Mutations in a minibinder against [ribosomal protein bS18]-alanine N-acetyltransferase

The target was [ribosomal protein bS18]-alanine N-acetyltransferase from Eubacteriales.

Target sequence: MNIRKMTEADIAYVSAIEDDIFSDPWKEEDFLKAVDNPDNDYLIVEIDNRLVAYCGYWGIPPEGYIYNVAVHKEYRRQQIAYHMLSFLMDRAKERGITKLTLEVRKSNIPAKSLYERLGFIELGIRKDFYTKPNEDGVIMWYEAIQ

Starting binder sequence: SNQSKFPLRVRKFPNFSDEESEEASEVINGVLGRVLGDDPTEEEFNKRFDEAYERTKNAPTWRDFMHALADYVFELKKELAQ

Predicted structure:
């Protein structure tokens, strides 16, 4: 397993995974802007030279927002998301980001459990936040202590 | 850490609830407080707030709001660096 910075060369493949996973996917131009912005940090995971996961955040110290987390459906349940996000969070800390937030569908119990294992806590509920289907969003928050 | 020295100006985001609009306004306010540094004038701060709001107001989701705000801030930093 190799974790590295996302580059422009990765974006077509990242976008294909995004389209396969999400009902409202980011477009290639959104990922291109994301990798070009120094206030972002976007990572990809490779296994056997195959891109299988990606994540990223935007942040102005001391706060950041994780708005992309995806793992290829064939590679789920292999701790990839845990290791990838642990690595992202360590890099964020080095940049002075000590507070992170994200949202997740209320029904996405596996993702909520993963974020709790990483030290996020449930902060609140955004009623009817998601569509297709309509669903509450859970706000999760992490703060590095000591 | 000091975020902003100026009163929060809450704006309505058409695709967000009133609570989400207040939170989005708080996010813009806090981010600009950190980006504009120690002593912006109120006029400069309010100008940048309005610009960030205009760039982000029609975002269909929170993720799109944050992405649009990130784009605005990137452009702002380039402008300030000249």
């Amino acid at each position: 397993m190799n974790i590295r910075k996302m580059t422009e060369a990765d974006i077509a493949y990242v976008s294909a995974i995004e389209d396969d996973i999400f009902s409202d996917p980011w477009k290639e131009e959104d990922f291109l802007k994301a990798v070009d912005n120094p206030d972002n940090d976007y990572l990809i995971v490779e296994i056997d030279n195959r891109l299988v996961a990606y994540c990223g955040y935007w942040g102005i110290p001391p706060e950041g927002y994780i708005y992309n987390v995806a793992v290829h459906k064939e590679y789920r349940r292999q701790q990839i998301a845990y290791h990838m996000l642990s690595f992202l969070m360590d890099r964020a800390k080095e940049r002075g980001i000590t507070k992170l937030t994200l949202e997740v569908r209320k029904s996405n119990i596996p993702a909520k459990s993963l974020y709790e294992r990483l030290g996020f806590i449930e902060l609140g509920i955004r009623k009817d936040f998601y569509t297709k289907p309509n669903e509450d969003g859970v706000i999760m928050w992490y703060e590095a202590i000591q | 850490s000091n975020q902003s020295k100026f009163p929060l100006r809450v704006r309505k985001f058409p695709n967000f609830s009133d609570e989400e609009s207040e939170e989005a306004s708080e996010v813009i306010n806090g981010v600009l407080g950190r980006v504009l540094g120690d002593d912006p004038t109120e006029e400069e701060f309010n100008k940048r707030f309005d610009e960030a709001y205009e760039r982000t107001k029609n975002a269909p989701t929170w993720r799109d709001f944050m992405h649009a705000l990130a784009d605005y801030v990137f452009e702002l930093k380039k402008e300030l660096a000249q």

All structures and outcomes described here were computed rather than measured, and may not reflect real binding.

With phenylalanine in place of Trp62 and tyrosine in place of Phe74, both in helix 3, the binder was predicted to bind more tightly. Trp62 had contacted target Tyr65, Glu103, Arg126 and Phe129, hydrogen bonding to Glu103, whereas Phe62 touched only Arg126. Tyr74 still lay against target Asn37 and Pro38 and added a hydrogen bond to Asp36. Elsewhere, binder Glu20 gained a salt bridge to target Arg126. Neither mutation could be credited alone, and both were carried forward in the incumbent, the best design so far.

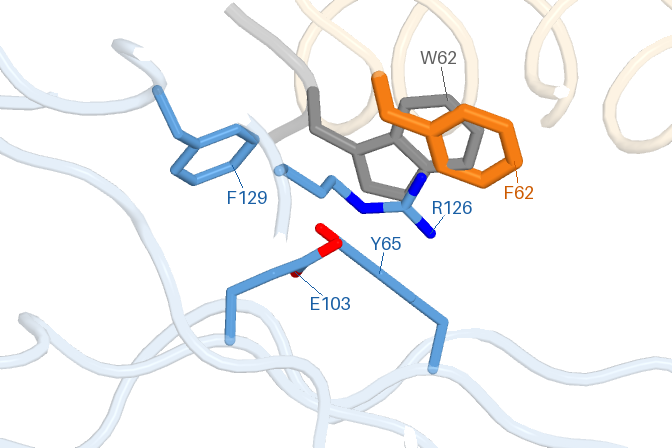
Phenylalanine (orange) in place of Trp62 (gray), with target Tyr65, Glu103, Arg126 and Phe129 (blue). Dashes in these pictures mark polar contacts in a single prediction; a bond that most other predictions lack is treated as absent in the text.

In the second step, tryptophan in place of Glu23 in helix 1 and isoleucine in place of His67 in helix 3 greatly destabilized the modelled complex, so the incumbent stood. Glu23 had formed a salt bridge with target Arg126, which the uncharged Trp23 only grazed, and binder Glu20 lost its bridge too. Ile67 kept the histidine's contact with target Trp26 but not with Tyr67. Lost charge pairing was a plausible cause.

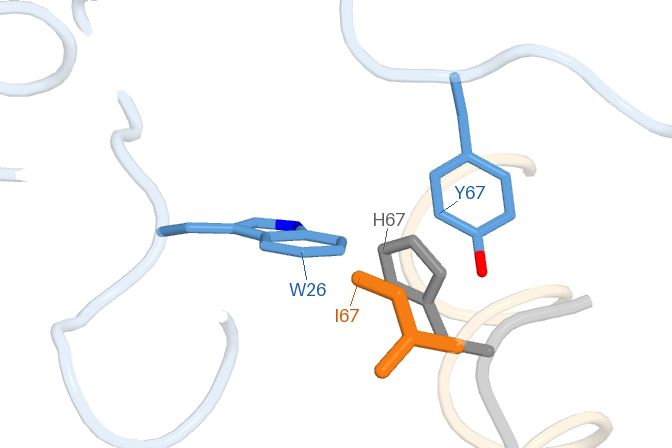
Isoleucine in place of His67, with target Trp26 and Tyr67.

For predicted binding, phenylalanine in place of Leu69 with valine in place of Ala70 was highly detrimental, and the pair was dropped. Both helix 3 positions still rested on target Trp58, and Val70 also reached target Tyr67. However, binder Glu20, Val31 and Thr61 lost contacts with target Arg126, Ile60 and Phe129, respectively, suggesting that the added hydrophobic bulk shifted the binder.

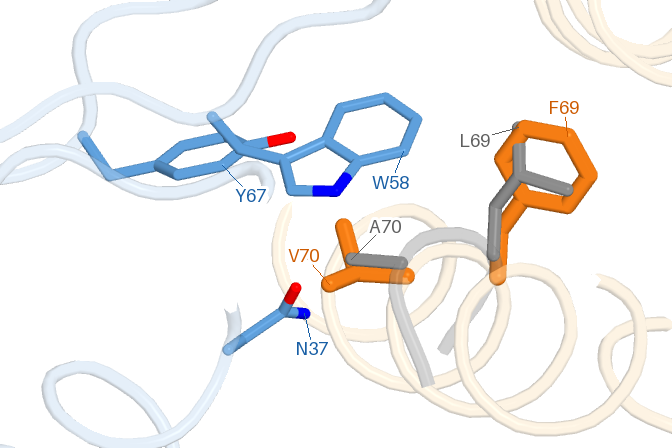
Valine in place of Ala70 and phenylalanine in place of Leu69, with target Asn37, Trp58 and Tyr67.

According to the prediction, the variant with phenylalanine in place of Arg63 and isoleucine in place of Val73, both in helix 3, bound far worse than the incumbent. Arg63 had lain against target Trp26, Tyr65 and Phe129 while hydrogen bonding to the backbone of Tyr67. Phe63 touched target Trp26 and Tyr67, but its ring could not supply that bond. Ile73 preserved the contact with target Trp58, making the arginine's loss the likelier cause.

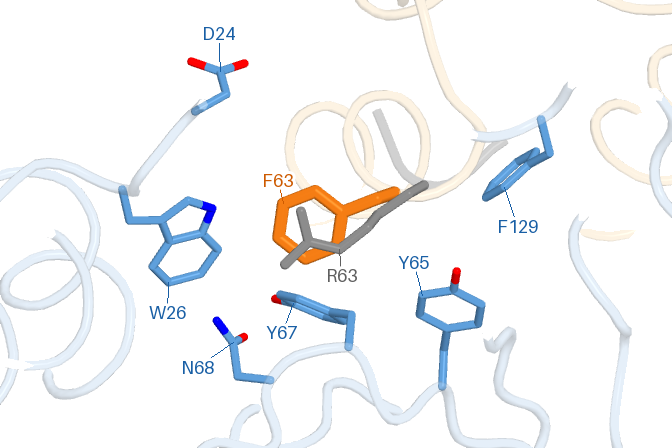
Phenylalanine in place of Arg63, with target Trp26, Tyr65, Tyr67 and Phe129.

The fifth step put leucine in place of His67 and alanine in place of Tyr74, and the computed effect on binding was about neutral. Leu67 covered target Trp26 and Tyr67 as histidine had. Ala74 gave up the tyrosine's contacts with target Asp36 and Pro38 and scarcely reached Asn37. The tyrosine therefore seemed dispensable, unless leucine compensated for its removal. The incumbent was retained.

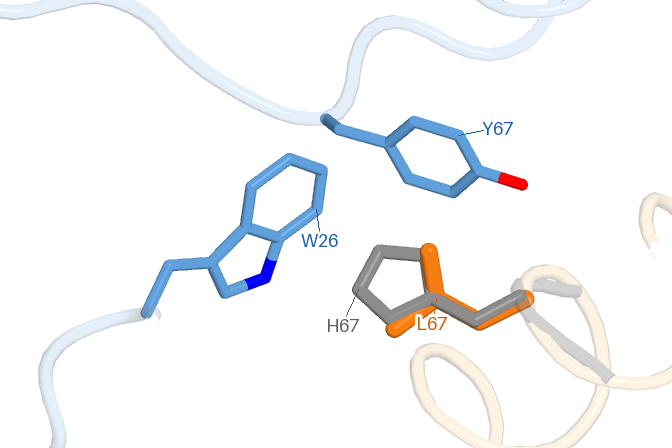
Leucine in place of His67, with target Trp26 and Tyr67.

Alanine in place of Glu23 and valine in place of Ala70 rendered the binder much less sticky in the prediction, and neither was kept. Ala23 touched target Arg126 but could not pair with its charge, and the bridge from binder Glu20 also disappeared. Val70 again added target Tyr67 to its contact with Trp58. New contacts from binder Ser17 and Glu19 to target Asp128 and Lys127 evidently did not compensate.

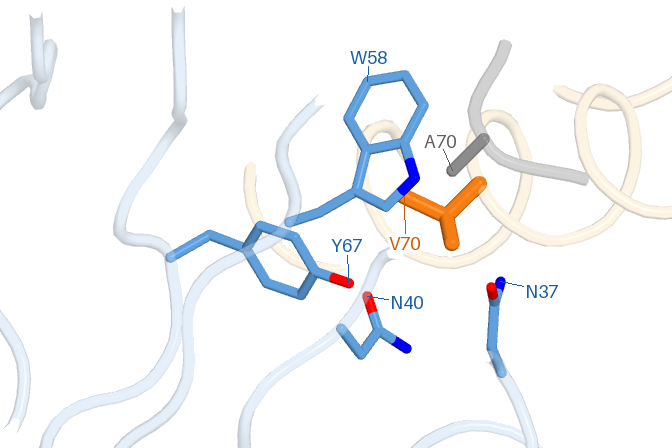
Valine in place of Ala70, with target Asn37, Asn40, Trp58 and Tyr67.

With valine in place of Thr61, a loop residue, and aspartate in place of Arg63, the binder was expected to bind far less tightly than the incumbent. Both original residues had contacted target Phe129. The variant could not be placed reliably on the target, so its contacts offered no explanation, although a short acid would be unlikely to reproduce the arginine's reach or its hydrogen bond to the target backbone.

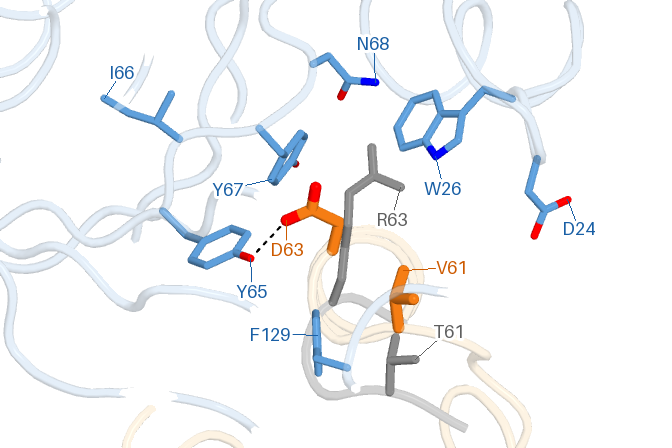
Aspartate in place of Arg63 and valine in place of Thr61, with target Asp24, Trp26, Tyr65, Tyr67 and Phe129.

Tyrosine in place of Glu20 in helix 1, combined with leucine in place of His67, destabilized the predicted complex and was not adopted. Tyr20 exchanged the salt bridge with target Arg126 for packing against it and hydrogen bonds to the backbone of Arg126 and Lys127. Leu67 stayed on target Trp26 and Tyr67, adding a backbone hydrogen bond to the latter. Since this leucine had been tolerated in the fifth step, the missing charge at position 20 was the more probable cost.

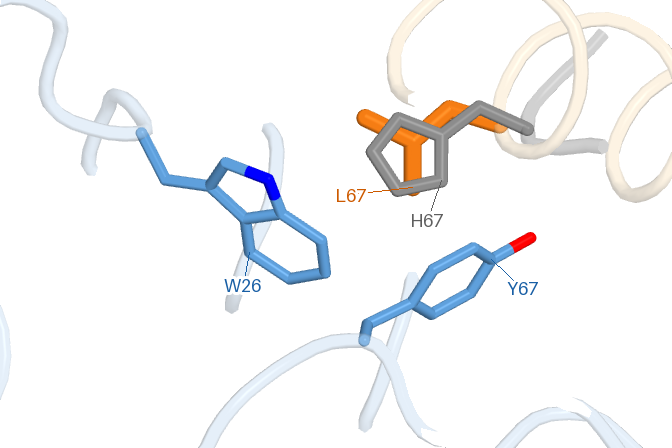
Leucine in place of His67, with target Trp26 and Tyr67.

As far as modelled binding went, phenylalanine in place of Tyr74 with glutamine in place of Lys77, also in helix 3, was strongly detrimental. Phe74 remained against target Asn37 and Pro38 without the hydrogen bond to Asp36. Gln77 lost the lysine's salt bridge to target Asp39 and only brushed it. Given the earlier tolerance of Ala74, the lysine probably mattered more, though binder Glu20 and Arg34 also lost polar contacts. The incumbent stood.

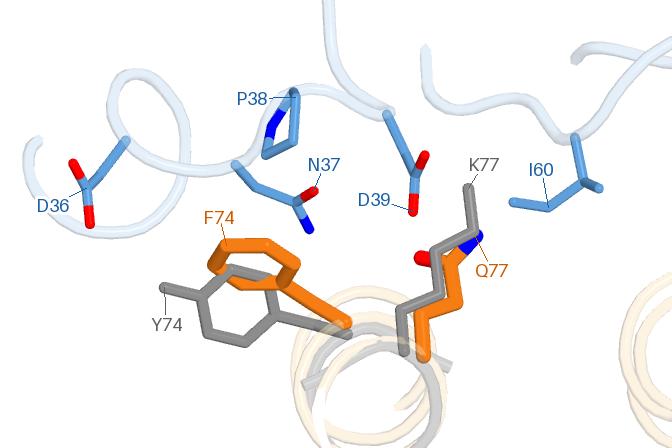
Phenylalanine in place of Tyr74 and glutamine in place of Lys77, with target Asp36, Asn37, Pro38 and Asp39.

The variant with threonine in place of Arg63 and alanine in place of Leu69 was predicted to bind far worse than the incumbent. Thr63 hardly reached target Trp26 and Phe129 and lacked the hydrogen bond to Tyr67, and binder Met66 lost its own backbone bond to that residue. Ala69 still touched target Trp58. Threonine seemed too short to stand in for arginine, although the smaller side chain at position 69 may have contributed.

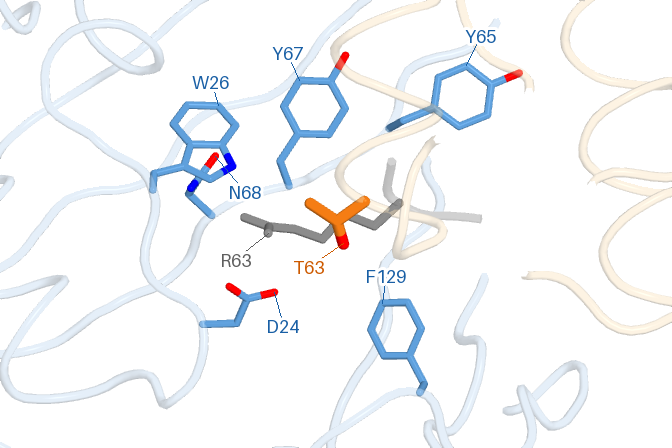
Threonine in place of Arg63, with target Trp26, Tyr65, Tyr67 and Phe129.

The eleventh step introduced glutamate in place of Val35 in helix 1 and glutamine in place of Ala70, with a very unfavorable effect on computed binding. Gln70 stayed on target Trp58 and gained hydrogen bonds to Asn40 and Tyr67. Glu35, however, traded a hydrophobic contact with target Ile60 for a position near the negatively charged Asp39. That loss and the repulsion may have outweighed the new bonds, and both mutations were discarded.

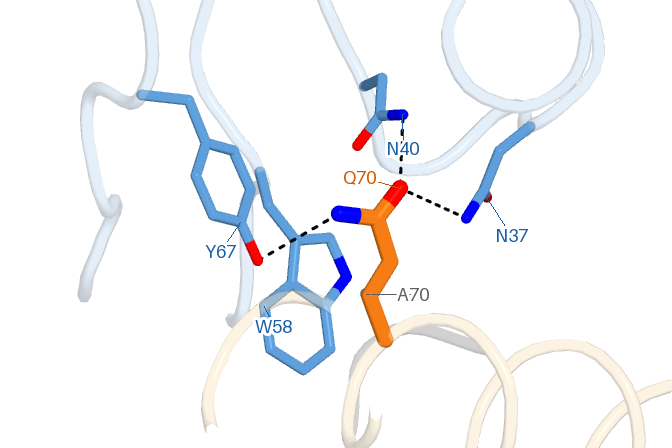
Glutamine in place of Ala70, with target Asn37, Asn40, Trp58 and Tyr67.

Valine in place of Glu23 and proline in place of Ala70 made the modelled binder less sticky than the incumbent. Val23 made only glancing contact with target Arg126, which lost its salt bridges to the binder. Pro70 touched target Tyr67 as well as Trp58, but proline lacks a backbone amide hydrogen and may have strained helix 3. A new salt bridge from binder Arg34 to target Glu63 possibly limited the damage.

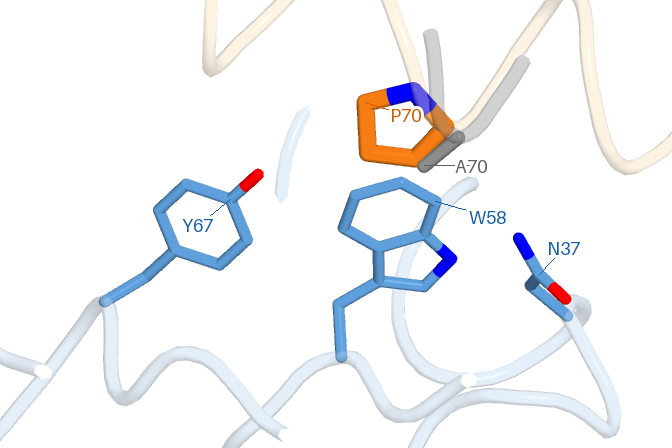
Proline in place of Ala70, with target Asn37, Trp58 and Tyr67.

With phenylalanine in place of Glu23 and tyrosine in place of Arg63, predicted binding was far weaker, and the incumbent was kept. Phe23 lay against target Arg126 with no salt bridge. Tyr63 touched target Tyr67 and hydrogen bonded to the backbone of Glu103, but lacked the arginine's contacts with Trp26, Tyr65 and Phe129. Aromatic rings again seemed poor substitutes for these charged side chains, even when they found contacts of their own.

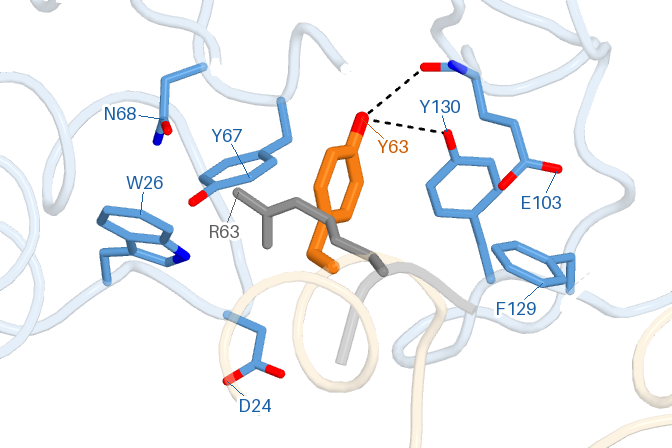
Tyrosine in place of Arg63, with target Trp26, Tyr67, Glu103 and Phe129.

Methionine in place of Phe62 and glutamate in place of Tyr74 severely destabilized the computed complex and were rejected. Met62 contacted target Phe129 instead of Arg126, which also lost its bridge to binder Glu20. Glu74 remained against target Asn37 and Pro38 but made no hydrogen bond to Asp36. A carboxylate may have suited this acidic stretch poorly, although the effects of the two mutations could not be separated.

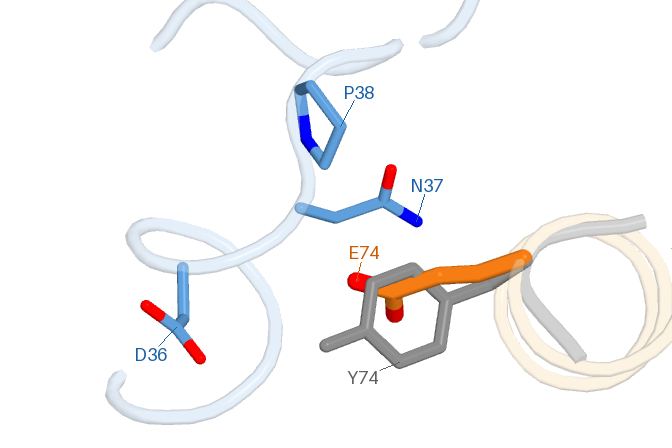
Glutamate in place of Tyr74, with target Asp36, Asn37 and Pro38.

For expected binding, lysine in place of Val27 in helix 1 with glutamate in place of Ala70 was beneficial, and this variant became the incumbent. Val27 had made no consistent target contact, whereas Lys27 formed a salt bridge with target Glu63. Glu70 remained on target Trp58 and added hydrogen bonds to Asn37, Asn40 and Tyr67, whose amide and hydroxyl groups can donate to a carboxylate. Either mutation, or both, could have produced the gain.

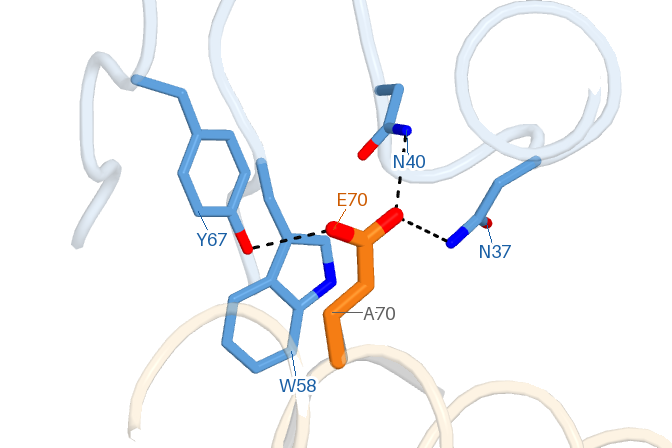
Glutamate in place of Ala70, with target Asn37, Asn40, Trp58 and Tyr67.

According to the prediction, the variant with lysine in place of Pro7, in a loop, and arginine in place of Lys47, in helix 2, bound about as well as the new incumbent. Neither position engaged the target steadily before or after mutation, which probably explained the result. The pair was not carried forward.

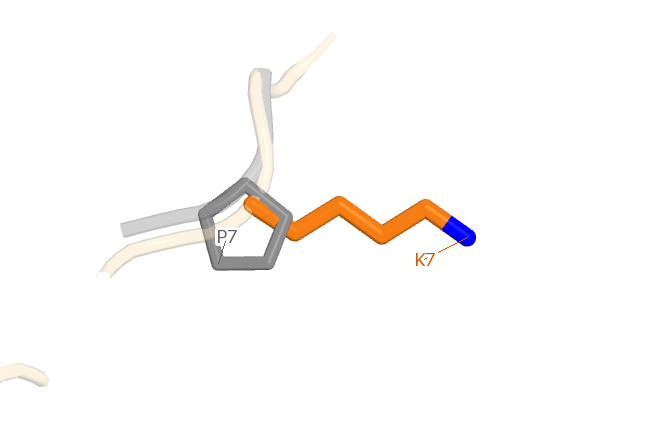
Lysine in place of Pro7, with no target residue near enough to be drawn.

The seventeenth step put methionine in place of Glu23 and glutamate in place of Asp71, and the predicted effect on binding was unfavorable. Met23 merely skimmed target Arg126 and Ile139, and the salt bridges to Arg126 were lost. In helix 3, Glu71 preserved the aspartate's bridge to target Lys33, but the longer side chain brought its charge close to target Asp30. Either change may have been costly, and neither was kept.

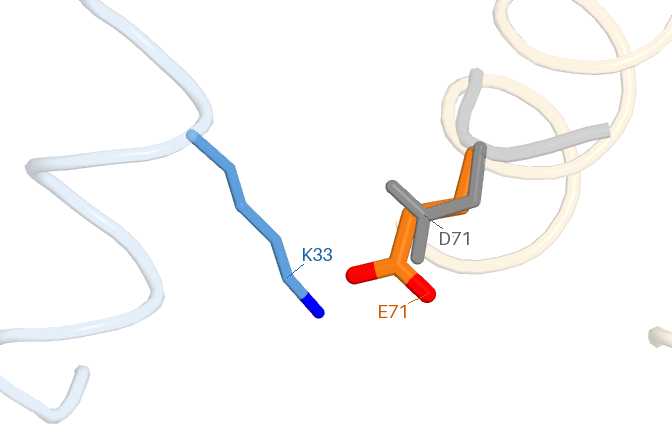
Glutamate in place of Asp71, with target Lys33.

Methionine in place of Phe62 and leucine in place of Glu70 left the binder far less sticky than the incumbent in the prediction. No dependable binding arrangement emerged, so the new contacts were unknown. Leucine could not have accepted the glutamate's hydrogen bonds from target Asn37, Asn40 and Tyr67, but Met62 had accompanied a large loss before and may have shared responsibility.

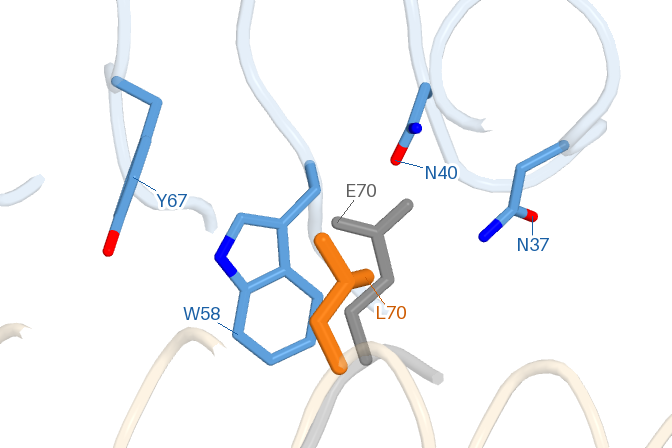
Leucine in place of Glu70, with target Asn37, Asn40, Trp58 and Tyr67.

With phenylalanine in place of both Glu23 and His67, the binder was predicted to bind much less tightly, and the incumbent remained. Phe67 reproduced the histidine's contacts with target Trp26, Asp30 and Tyr67. Phe23 scarcely met target Arg126, which also lost its salt bridge to binder Glu20 and its contact with binder Phe62. Disruption around that arginine was the more likely explanation.

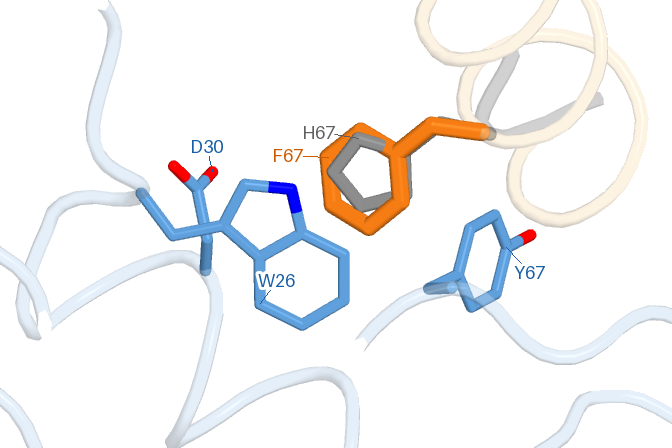
Phenylalanine in place of His67, with target Trp26, Asp30 and Tyr67.

The best design overall came from the fifteenth step. It carried Lys27, Phe62, Glu70 and Tyr74, had a confidently modelled interface, and was predicted to bind far better than the starting design.

Final binder sequence: SNQSKFPLRVRKFPNFSDEESEEASEKINGVLGRVLGDDPTEEEFNKRFDEAYERTKNAPTFRDFMHALEDYVYELKKELAQ

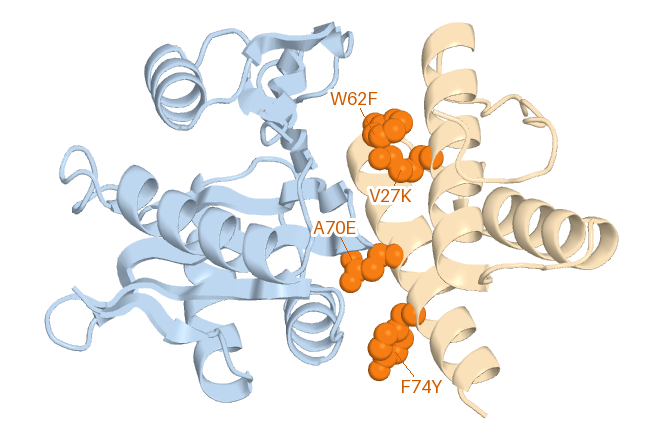
The final complex, with the target in pale blue, the binder in pale orange and side chains that differ from the start as orange spheres.

In helix 1, the predictions favored glutamates at positions 20 and 23 facing target Arg126, and lysine at 27 facing target Glu63. Binder Arg34 bonded to the backbone of target Ile60 and Pro61, while hydrophobic Val35 of the binder covered that isoleucine. In helix 3, the preferred design placed Phe62 against target Arg126 and the long, hydrogen-bonding Arg63 among the target's aromatic rings. Binder Met66, Leu69 and Val73 offered a nonpolar surface to target Trp58, and binder Glu70 reached the polar groups beside it. Binder Asp71 and Lys77 paired with target Lys33 and Asp39. Positions 67 and 74 appeared more permissive, accepting leucine and alanine together.

Because mutations came in pairs, these preferences remained inferences. The predictions disfavored every variant that removed the charge from binder Glu20, Glu23, Arg63 or Lys77, put valine, leucine or proline at position 70, or placed an acid at 35 or 74 near the target's aspartates. Overall, they favored matched charges and hydrogen bonds around the existing hydrophobic contacts over additional hydrophobic bulk.